# Swapping residues in a minibinder for a Kribbella protein

The target is a 4'-phosphopantetheinyl transferase superfamily protein from Kribbella, possibly a single domain of it.

Target sequence: MPGLAVSVSYSQGLVAVAAAYGGLVGVDLEEVRARDFEGLAGRWFGVRELEWMSRQEDELVAFLQLWTGKEAVGKALGVGLGEAGLRREMPLDGGAVESVPGLVVTHLGWPDAVLAVAAPAGKVVVSRRSPTLDPPCARG

Starting binder: NAVEELIDTGSPNGGKIVTARVIFGTPRYTEKQRRLLRRRIARYAKKARKIPASEKNLARVMARFIRIMDDVYAQ

The two are predicted to dock like this:
């Protein structure tokens, strides 16, 4: 019988773990760093995704939101990213995945990283583990 | 300590059932800590995928992942 769904993502020194019951789950975490994203976006993203990116204040972050969404959905479906996954249109600021009924993408903010979670519609509990919540100067 | 947040993505039946839990470890781990973390996370993920799916077991598994992250960070 199937157990819990579990998805893990790492980006340098950061880690995300997501788990779900009664459905699929995927998570993708990407550190925000300068990179040449335009070739990948132009090759794989749809017109609506490209137009949405161009309207955002930070195009790199917009790219990473779409990218992590596509990765998270691919992980949830157990099929990886492939050509079909790269071309799958994402909800353009999170939301229901049109091509995968019942699956919702949520983006979670972090100062230096973009995180996407793909999970069934419902309540998602997020636990943040930050060293800034326990700074060394609090002891001094 | 973990700070918990609840995100409602639109339960279709009006019930506010927790269907997923997400944690992310935000401390900058050292390279040695990252290697240990990857091994421990991978090992437990294999076990967690075999645990019968339920809301109670979801919570228990995620608490264990949090402990793993804390243990590695406290090295």
């Amino acid at each position: 019988m199937p157990g819990l769904a579990v998805s893990v993502s790492y980006s340098q020194g950061l880690v995300a773990v997501a788990a779900a019951y009664g459905g699929l789950v995927g998570v993708d975490l990407e550190e925000v760093r300068a990179r040449d994203f335009e070739g990948l976006a132009g090759r794989w993203f749809g017109v609506r995704e490209l137009e949405w990116m161009s309207r955002q204040e930070d195009e790199l972050v917009a790219f990473l939101q779409l990218w992590t969404g596509k990765e998270a959905v691919g992980k949830a479906l157990g099929v990886g990213l492939g050509e079909a996954g790269l071309r799958r249109e994402m909800p353009l600021d999170g939301g229901a995945v049109e091509s995968v009924p019942g699956l919702v993408v949520t983006h979670l903010g972090w100062p230096d990283a973009v995180l996407a979670v793909a999970a069934p519609a419902g309540k998602v509990v997020v636990s943040r583990r930050s060293p800034t919540l326990d700074p060394p100067c609090a002891r001094g | 300590n973990a700070v918990e947040e609840l995100i409602d993505t639109g339960s279709p039946n009006g019930g506010k059932i927790v269907t997923a839990r997400v944690i992310f470890g935000t401390p900058r781990y050292t390279e040695k800590q990252r290697r240990l973390l990857r091994r421990r996370i991978a090992r437990y993920a294999k076990k967690a995928r075999k645990i019968p799916a339920s809301e109670k077991n979801l919570a228990r598994v995620m608490a264990r992942f949090i402990r793993i992250m804390d243990d590695v960070y406290a090295q």

Everything said here about structures and binding comes from computational prediction, not measurement.

## 1. Positions 23 and 58

The first variant swaps isoleucine 23 to leucine and leucine 58 to aspartate. Binder Ile23 makes a backbone hydrogen bond with target Val17, while Leu58 rests against target Leu4, Ala19 and Tyr21.

Predicted affinity holds steady, so the starting design stays. Leu23 adds contact with target Ser127 and Arg129. Asp58 reaches the same partners as leucine, perhaps because their shapes are similar.

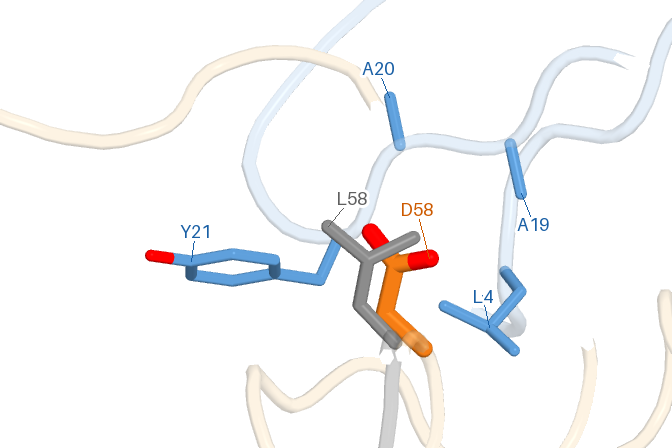
Leucine 58 (gray) to aspartate (orange), with target Leu4, Ala19 and Tyr21 in blue. Dashes in these pictures mark polar contacts in a single prediction; a bond that most other predictions lack is treated as absent in the text.

## 2. Positions 9, 38 and 53

Next come threonine 9 to tyrosine, arginine 38 to leucine and alanine 53 to methionine. On the target, Thr9 touches Val104 and hydrogen-bonds to Gly122, Arg38 meets Tyr10, and Ala53 meets Leu4 and Tyr21.

The calculation disfavors this variant. Tyr9 moves to target Thr106, Leu108 and Val126, and binder Ile7 loses Thr106. The bulky ring may displace the first strand, though Met53 also leaves target Leu4.

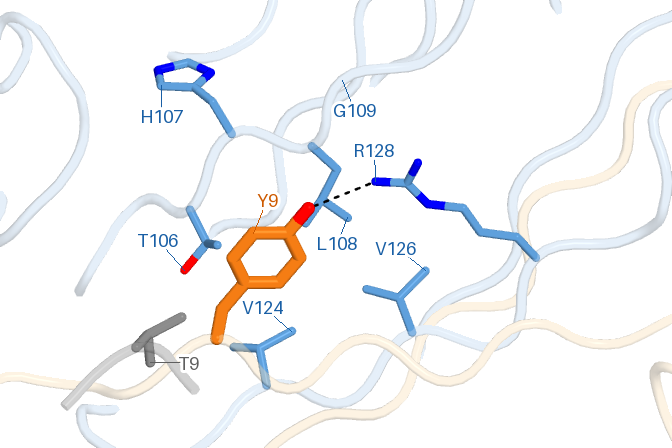
Threonine 9 to tyrosine, with the old binder overlaid on the new pose, near target Thr106, Leu108 and Val126.

## 3. Positions 24 and 25

Here the swaps are phenylalanine 24 to methionine and glycine 25 to aspartate. Phe24 lies against target Trp110, Leu115 and Arg128, and Gly25 pairs with the backbone of target Val15.

Predicted affinity increases, and both swaps carry forward. Met24 additionally reaches target Leu108, and Asp25 now leans on Val15. Flexible methionine may fit this hydrophobic patch better, or replacing glycine may steady the strand.

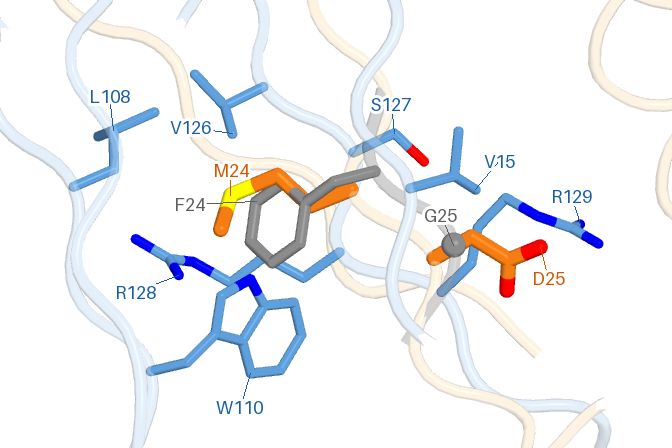
Phenylalanine 24 to methionine and glycine 25 to aspartate, near target Val15, Leu108 and Trp110.

## 4. Positions 20, 25 and 53

This variant takes alanine 20 to serine, aspartate 25 to methionine and alanine 53 to serine. Binder Ala20 touches target Ala20 and Val124, Asp25 touches target Val15, and Ala53 sits by target Leu4 and Tyr21.

By the model, binding is about as likely as before, and nothing is kept. Ser20 gives up its nonpolar contacts, while Met25 finds target Arg129 and Pro131 and Ser53 hydrogen-bonds to target Gly22. Gains and losses may cancel.

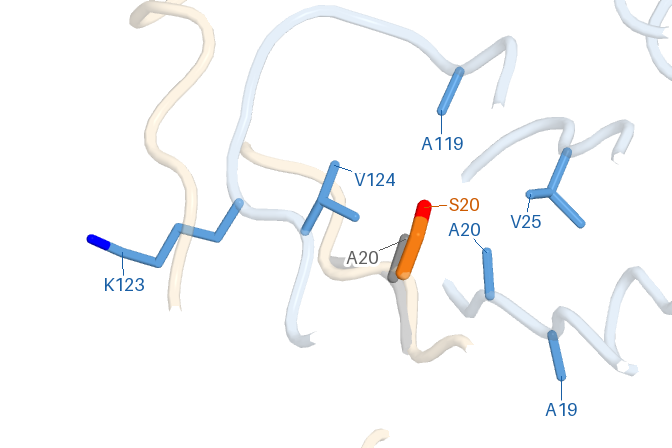
Alanine 20 to serine, near target Ala20, Lys123 and Val124.

## 5. Positions 18 and 21

Now we swap valine 18 to glycine and arginine 21 to valine. Val18 contacts target Tyr21 and Val125, and Arg21 pairs with the backbone of target Ala19.

The calculation favors the pair, giving a new best design so far. Gly18 makes backbone hydrogen bonds with target Tyr21 and Lys123. Val21 nestles against target Ala18, Val117 and Val126 and pairs with Val125 and Ser127, largely taking over the role of binder Val22.

The second strand has apparently slid by one residue. Side chains alternate sides along a strand, so this reverses which ones face the hydrophobic surface. Valine plausibly suits that surface better than a charged arginine would, and glycine may let the preceding loop adjust.

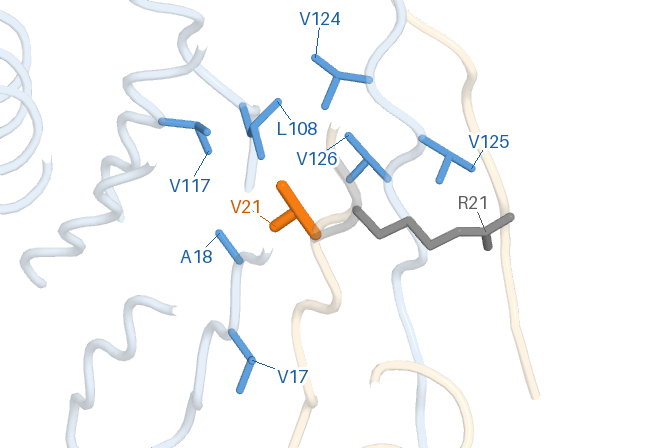
Arginine 21 to valine, near target Ala18, Val117 and Val126.

## 6. Positions 5 and 24

The swaps are glutamate 5 to lysine and methionine 24 to phenylalanine. Glu5 forms a salt bridge with target Arg128, and Met24, since the slide, lies along target Val15.

Predicted affinity hardly moves, and neither swap stays. Lys5 loses the bridge but touches target Leu108, while Phe24 adds target Arg129. Both keep their backbone pairing, which may matter more than the bridge.

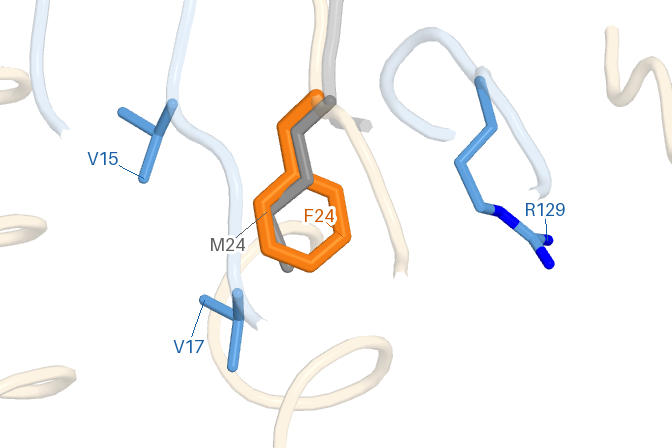
Methionine 24 to phenylalanine, near target Val15 and Arg129.

## 7. Positions 22, 27 and 28

Three swaps arrive together: valine 22 to isoleucine, proline 27 to serine and arginine 28 to leucine. Val22 contacts target Val17 and Arg129, Pro27 only grazes target Gly13, and Arg28 has no lasting partner.

This variant is more likely to bind, by the model, and all three carry forward. Ser27 forms a backbone hydrogen bond with target Gly13, and binder Thr26 settles onto target Val15. Ile22 gains no partner and Leu28 still has none. Removing proline may help the loop follow the target, but no swap can be credited alone.

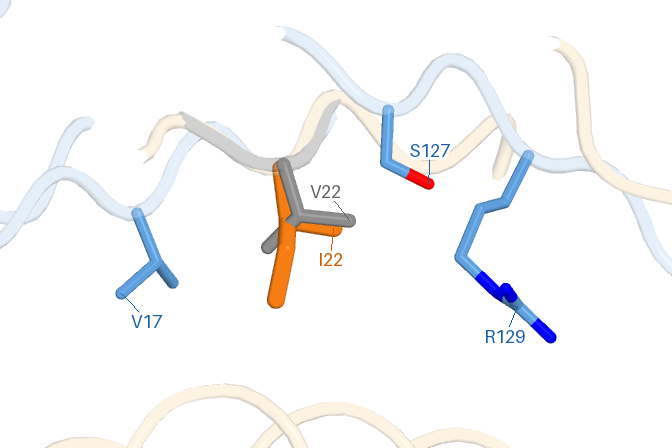
Valine 22 to isoleucine, near target Val17 and Arg129.

## 8. Positions 22, 26 and 58

We try isoleucine 22 to valine, threonine 26 to proline and leucine 58 to alanine. On the target, Ile22 meets Val17 and Arg129, Thr26 hydrogen-bonds to Gly13 and Leu14, and Leu58 covers Leu4, Ala19 and Tyr21.

Predicted affinity decreases sharply, and the variant is dropped. Val22 loses target Arg129. Pro26, with neither an amide hydrogen nor a hydroxyl, loses threonine's hydrogen bonds, and Ala58 scarcely reaches its patch. These last two changes are the likelier causes.

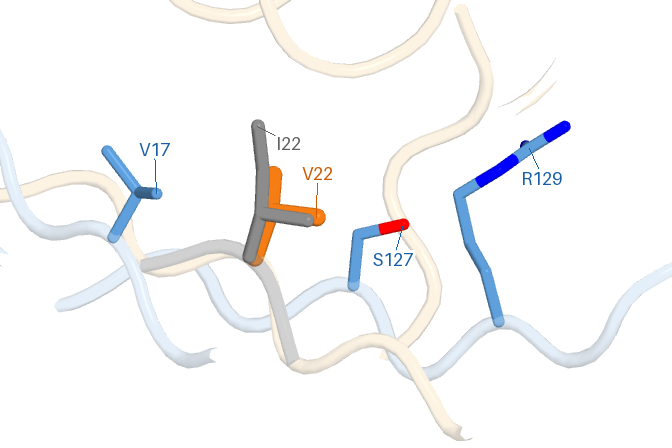
Isoleucine 22 to valine, near target Val17, Ser127 and Arg129.

## 9. Positions 16 and 20

This round changes lysine 16 to tryptophan and alanine 20 to methionine. Lys16 brushes target Tyr21 and Lys123, and Ala20 pairs with the backbone of target Ala19.

The calculation has no real preference, so the best design so far stands. Neither larger side chain gains a contact, probably because both point away from the main interface.

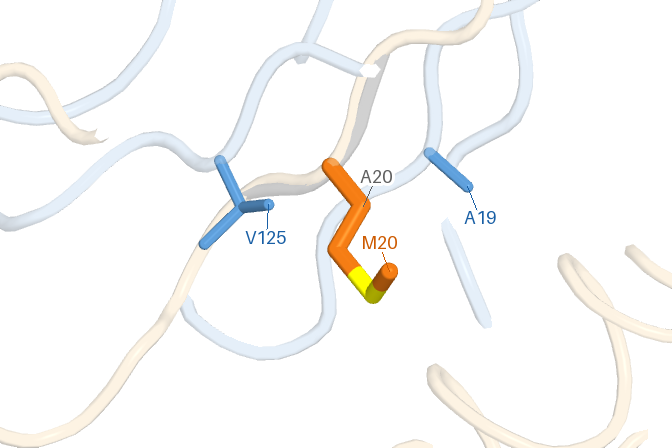
Alanine 20 to methionine, near target Ala19 and Val125.

## 10. Positions 26 and 34

Next are threonine 26 to isoleucine and arginine 34 to lysine. Thr26 hydrogen-bonds to target Gly13 and Leu14, and Arg34 to the backbone of target Gln12.

Predicted affinity stays level, and the swaps are set aside. Ile26 keeps the backbone bond to Gly13 and lies against target Leu14 and Val15, suggesting that the hydroxyl is dispensable. Lys34 preserves arginine's bond.

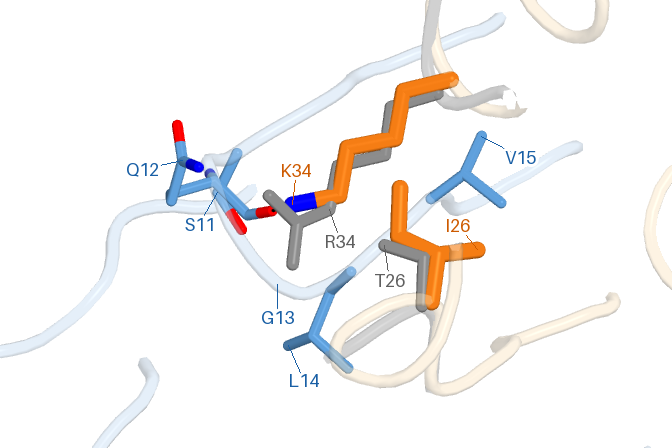
Threonine 26 to isoleucine and arginine 34 to lysine, near target Gln12, Gly13 and Leu14.

## 11. Positions 20 and 34

This variant swaps alanine 20 to tyrosine and arginine 34 to histidine. The old residues hydrogen-bond to the target's backbone at Ala19 and Gln12, respectively.

The model finds binding neither more nor less likely, so nothing carries forward. Both bonds survive, and Tyr20 adds target Val125 and Ser127. Extra contact here seems to count for little.

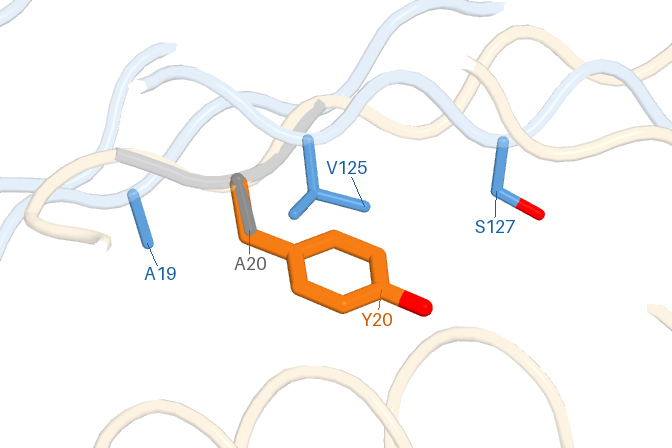
Alanine 20 to tyrosine, near target Ala19, Val125 and Ser127.

## 12. Positions 16, 45 and 58

Now come lysine 16 to histidine, alanine 45 to glycine and leucine 58 to proline. Lys16 skims target Tyr21 and Lys123, Ala45 skims target Val6 and Val8, and Leu58 covers target Leu4, Ala19 and Tyr21.

The calculation strongly disfavors the combination, which is discarded. His16 and Gly45 lose touch with the target, and Pro58 retains only Tyr21. Glycine and proline both tend to destabilize helices, and here each lands in one, which may compound the lost packing.

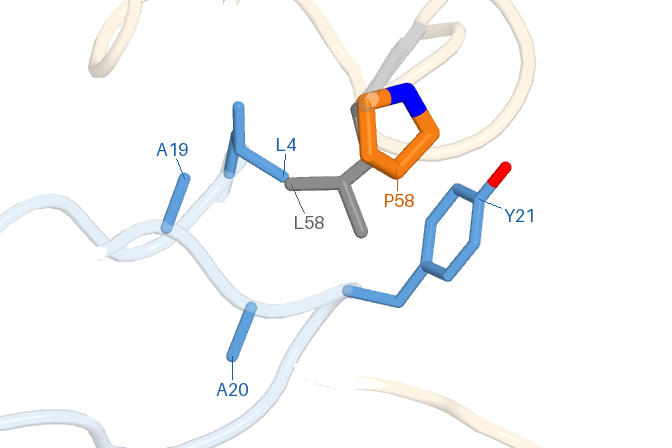
Leucine 58 to proline, near target Leu4, Ala19 and Tyr21.

## 13. Positions 20 and 22

Here we combine alanine 20 to methionine with isoleucine 22 to valine. Ala20 pairs with target Ala19, while Ile22 pairs with target Val17 and touches Arg129.

Predicted affinity is essentially unchanged, and neither swap is adopted. Both new residues keep those contacts. Valine seems adequate at 22, which points further toward Pro26 or Ala58 in variant 8.

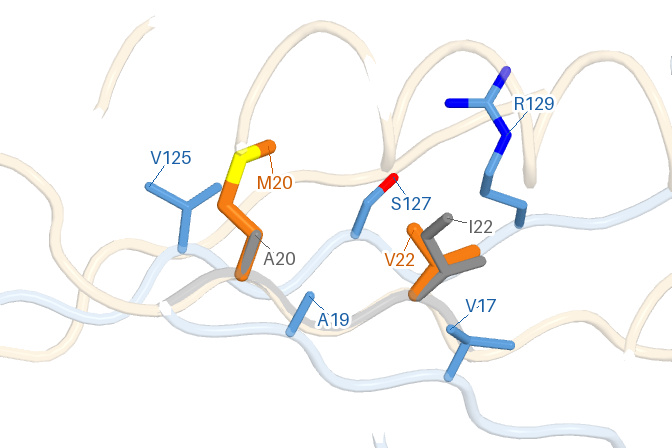
Isoleucine 22 to valine and alanine 20 to methionine, near target Val17, Ala19 and Arg129.

## 14. Positions 5, 21 and 73

The swaps are glutamate 5 to tryptophan, valine 21 to histidine and tyrosine 73 to aspartate. On the target, Glu5 bridges to Arg128, Val21 sits against Val117 and Val126, and Tyr73 touches Pro131 and Pro136.

Binding becomes less likely, by the model, and the variant is rejected. Trp5 loses the salt bridge, and Asp73 trades target Pro136 for a bridge to Arg139. His21 adds target Ala18 and Leu108, but a polar ring among hydrophobic residues may cost more than it gains. The swaps' effects cannot be separated.

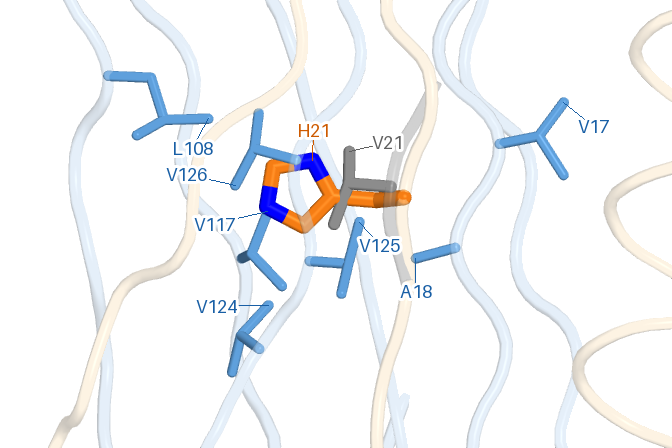
Valine 21 to histidine, near target Leu108, Val117 and Val126.

## 15. Positions 20, 38 and 75

We swap alanine 20 to valine, arginine 38 to glutamine and glutamine 75 to tyrosine. Ala20 pairs with target Ala19, Arg38 contacts target Tyr10, and Gln75 has no consistent partner.

The calculation rates the variant about equal, so it is not kept. All three positions behave as before, suggesting that contact with Tyr10 needs no positive charge.

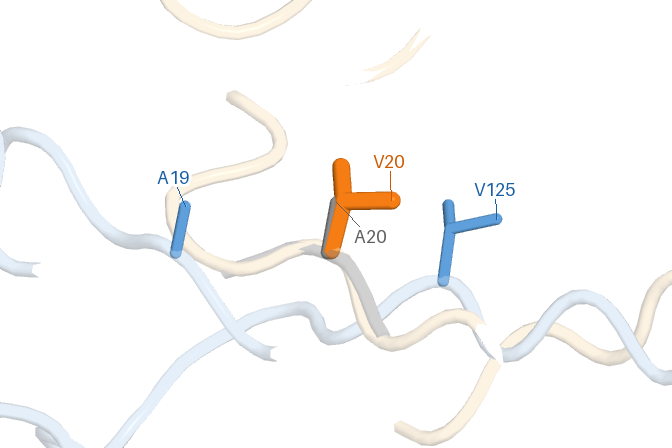
Alanine 20 to valine, near target Ala19 and Val125.

## 16. Positions 3 and 24

This variant takes valine 3 to glutamate and methionine 24 to phenylalanine. Val3 pairs with the backbone of target Arg128, while Met24 pairs with target Val15 and touches Arg129 and Ser130.

Predicted affinity shows little change, and both swaps are left behind. Glu3 forms no salt bridge, and Phe24 loses methionine's side-chain contacts. The backbone bonds persist and appear to be enough.

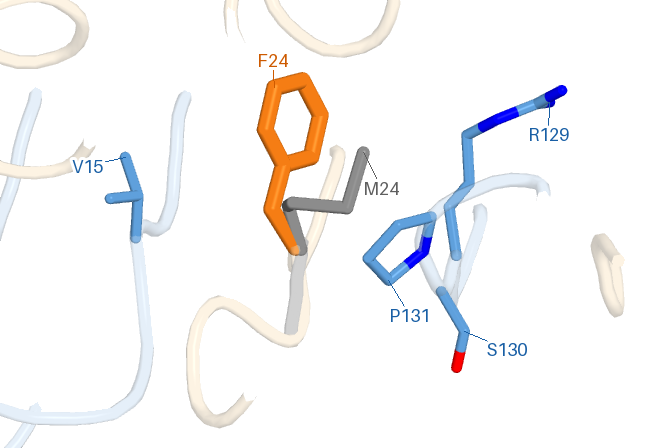
Methionine 24 to phenylalanine, near target Val15, Arg129 and Ser130.

## 17. Positions 6 and 73

Next we try leucine 6 to proline and tyrosine 73 to leucine. Leu6 lies against target Lys123 and Val125, and Tyr73 against target Pro131 and Pro136.

Predicted affinity decreases, so the best design so far remains. Pro6 makes only faint contact and may distort the first strand. Leu73 misses target Pro136, as aspartate did, so losing the aromatic ring could also contribute.

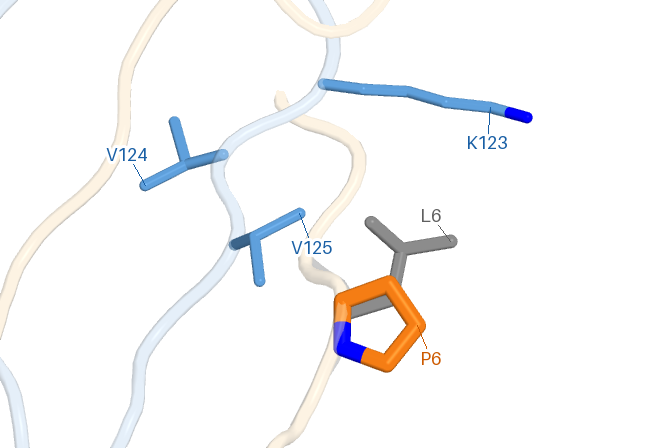
Leucine 6 to proline, near target Lys123, Val124 and Val125.

## 18. Positions 25 and 38

The swaps here are aspartate 25 to glycine and arginine 38 to lysine. Asp25 touches target Trp110 and Ser130 and pairs with Arg129, while Arg38 contacts target Tyr10.

By the model, this variant is about as likely to bind, and it is not adopted. Gly25 keeps only the backbone pairing, and Lys38 stands in for arginine. Binder Ser27 loses its bond to target Gly13, so neither that bond nor the aspartate side chain looks essential.

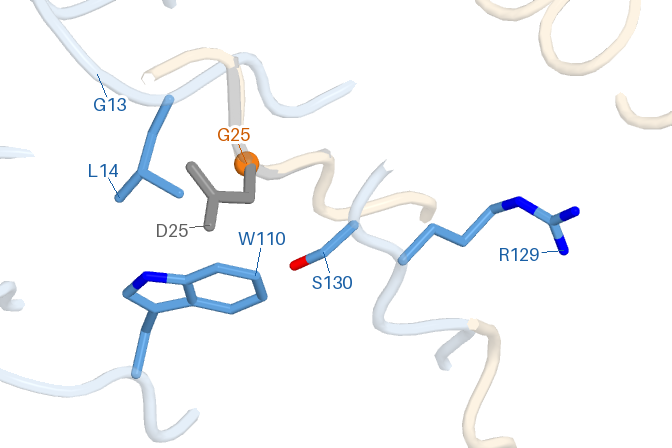
Aspartate 25 to glycine, near target Trp110, Arg129 and Ser130.

## The best design and what the target wants

Variant 7 is the best overall. It carries Gly18, Val21, Ile22, Met24, Asp25, Ser27 and Leu28. The calculation strongly favors it over the start and is confident in its interface.

Final binder: NAVEELIDTGSPNGGKIGTAVIIMDTSLYTEKQRRLLRRRIARYAKKARKIPASEKNLARVMARFIRIMDDVYAQ

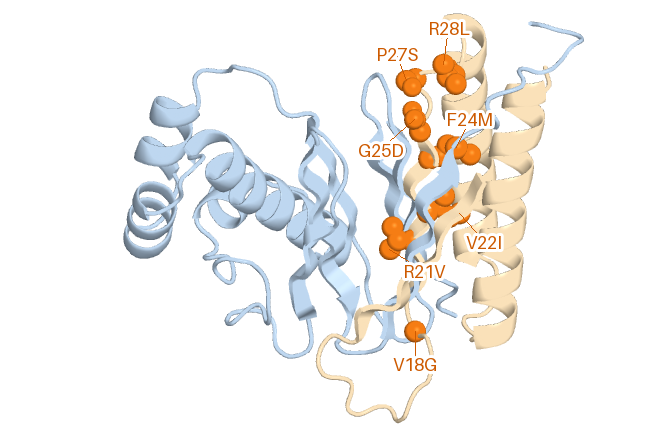
The final complex, with the target pale blue, the binder pale orange and side chains that differ from the start as orange spheres.

The predictions favor a binder built on backbone pairing. Its first strand runs along target Val124 to Ser130, and its second fits between that stretch and target Val15 to Ala19. Hydrophobic side chains at binder positions 21 and 23 face target Val117, Val126, Leu108, Trp110 and Leu115: Val21, introduced with Gly18, and Ile23 fill these roles. Position 22 accepts valine or isoleucine, and position 26 threonine or isoleucine.

On the helices, binder Ile41 and Phe65 cover target Val6, Val8 and Val17, though neither was varied. The model seems to prefer a side chain at 58 that reaches target Leu4, Ala19 and Tyr21, and tyrosine at 73 beside target Pro131 and Pro136. Positions 20, 24, 25 and 34 tolerate varied chemistry, and 38 accepts glutamine or lysine.

The predictions argue against proline at 6, 26 or 58, alanine at 58, glycine at 45, tyrosine at 9 and histidine at 21. Each appeared alongside other swaps, so each is a suspect rather than a proven cause.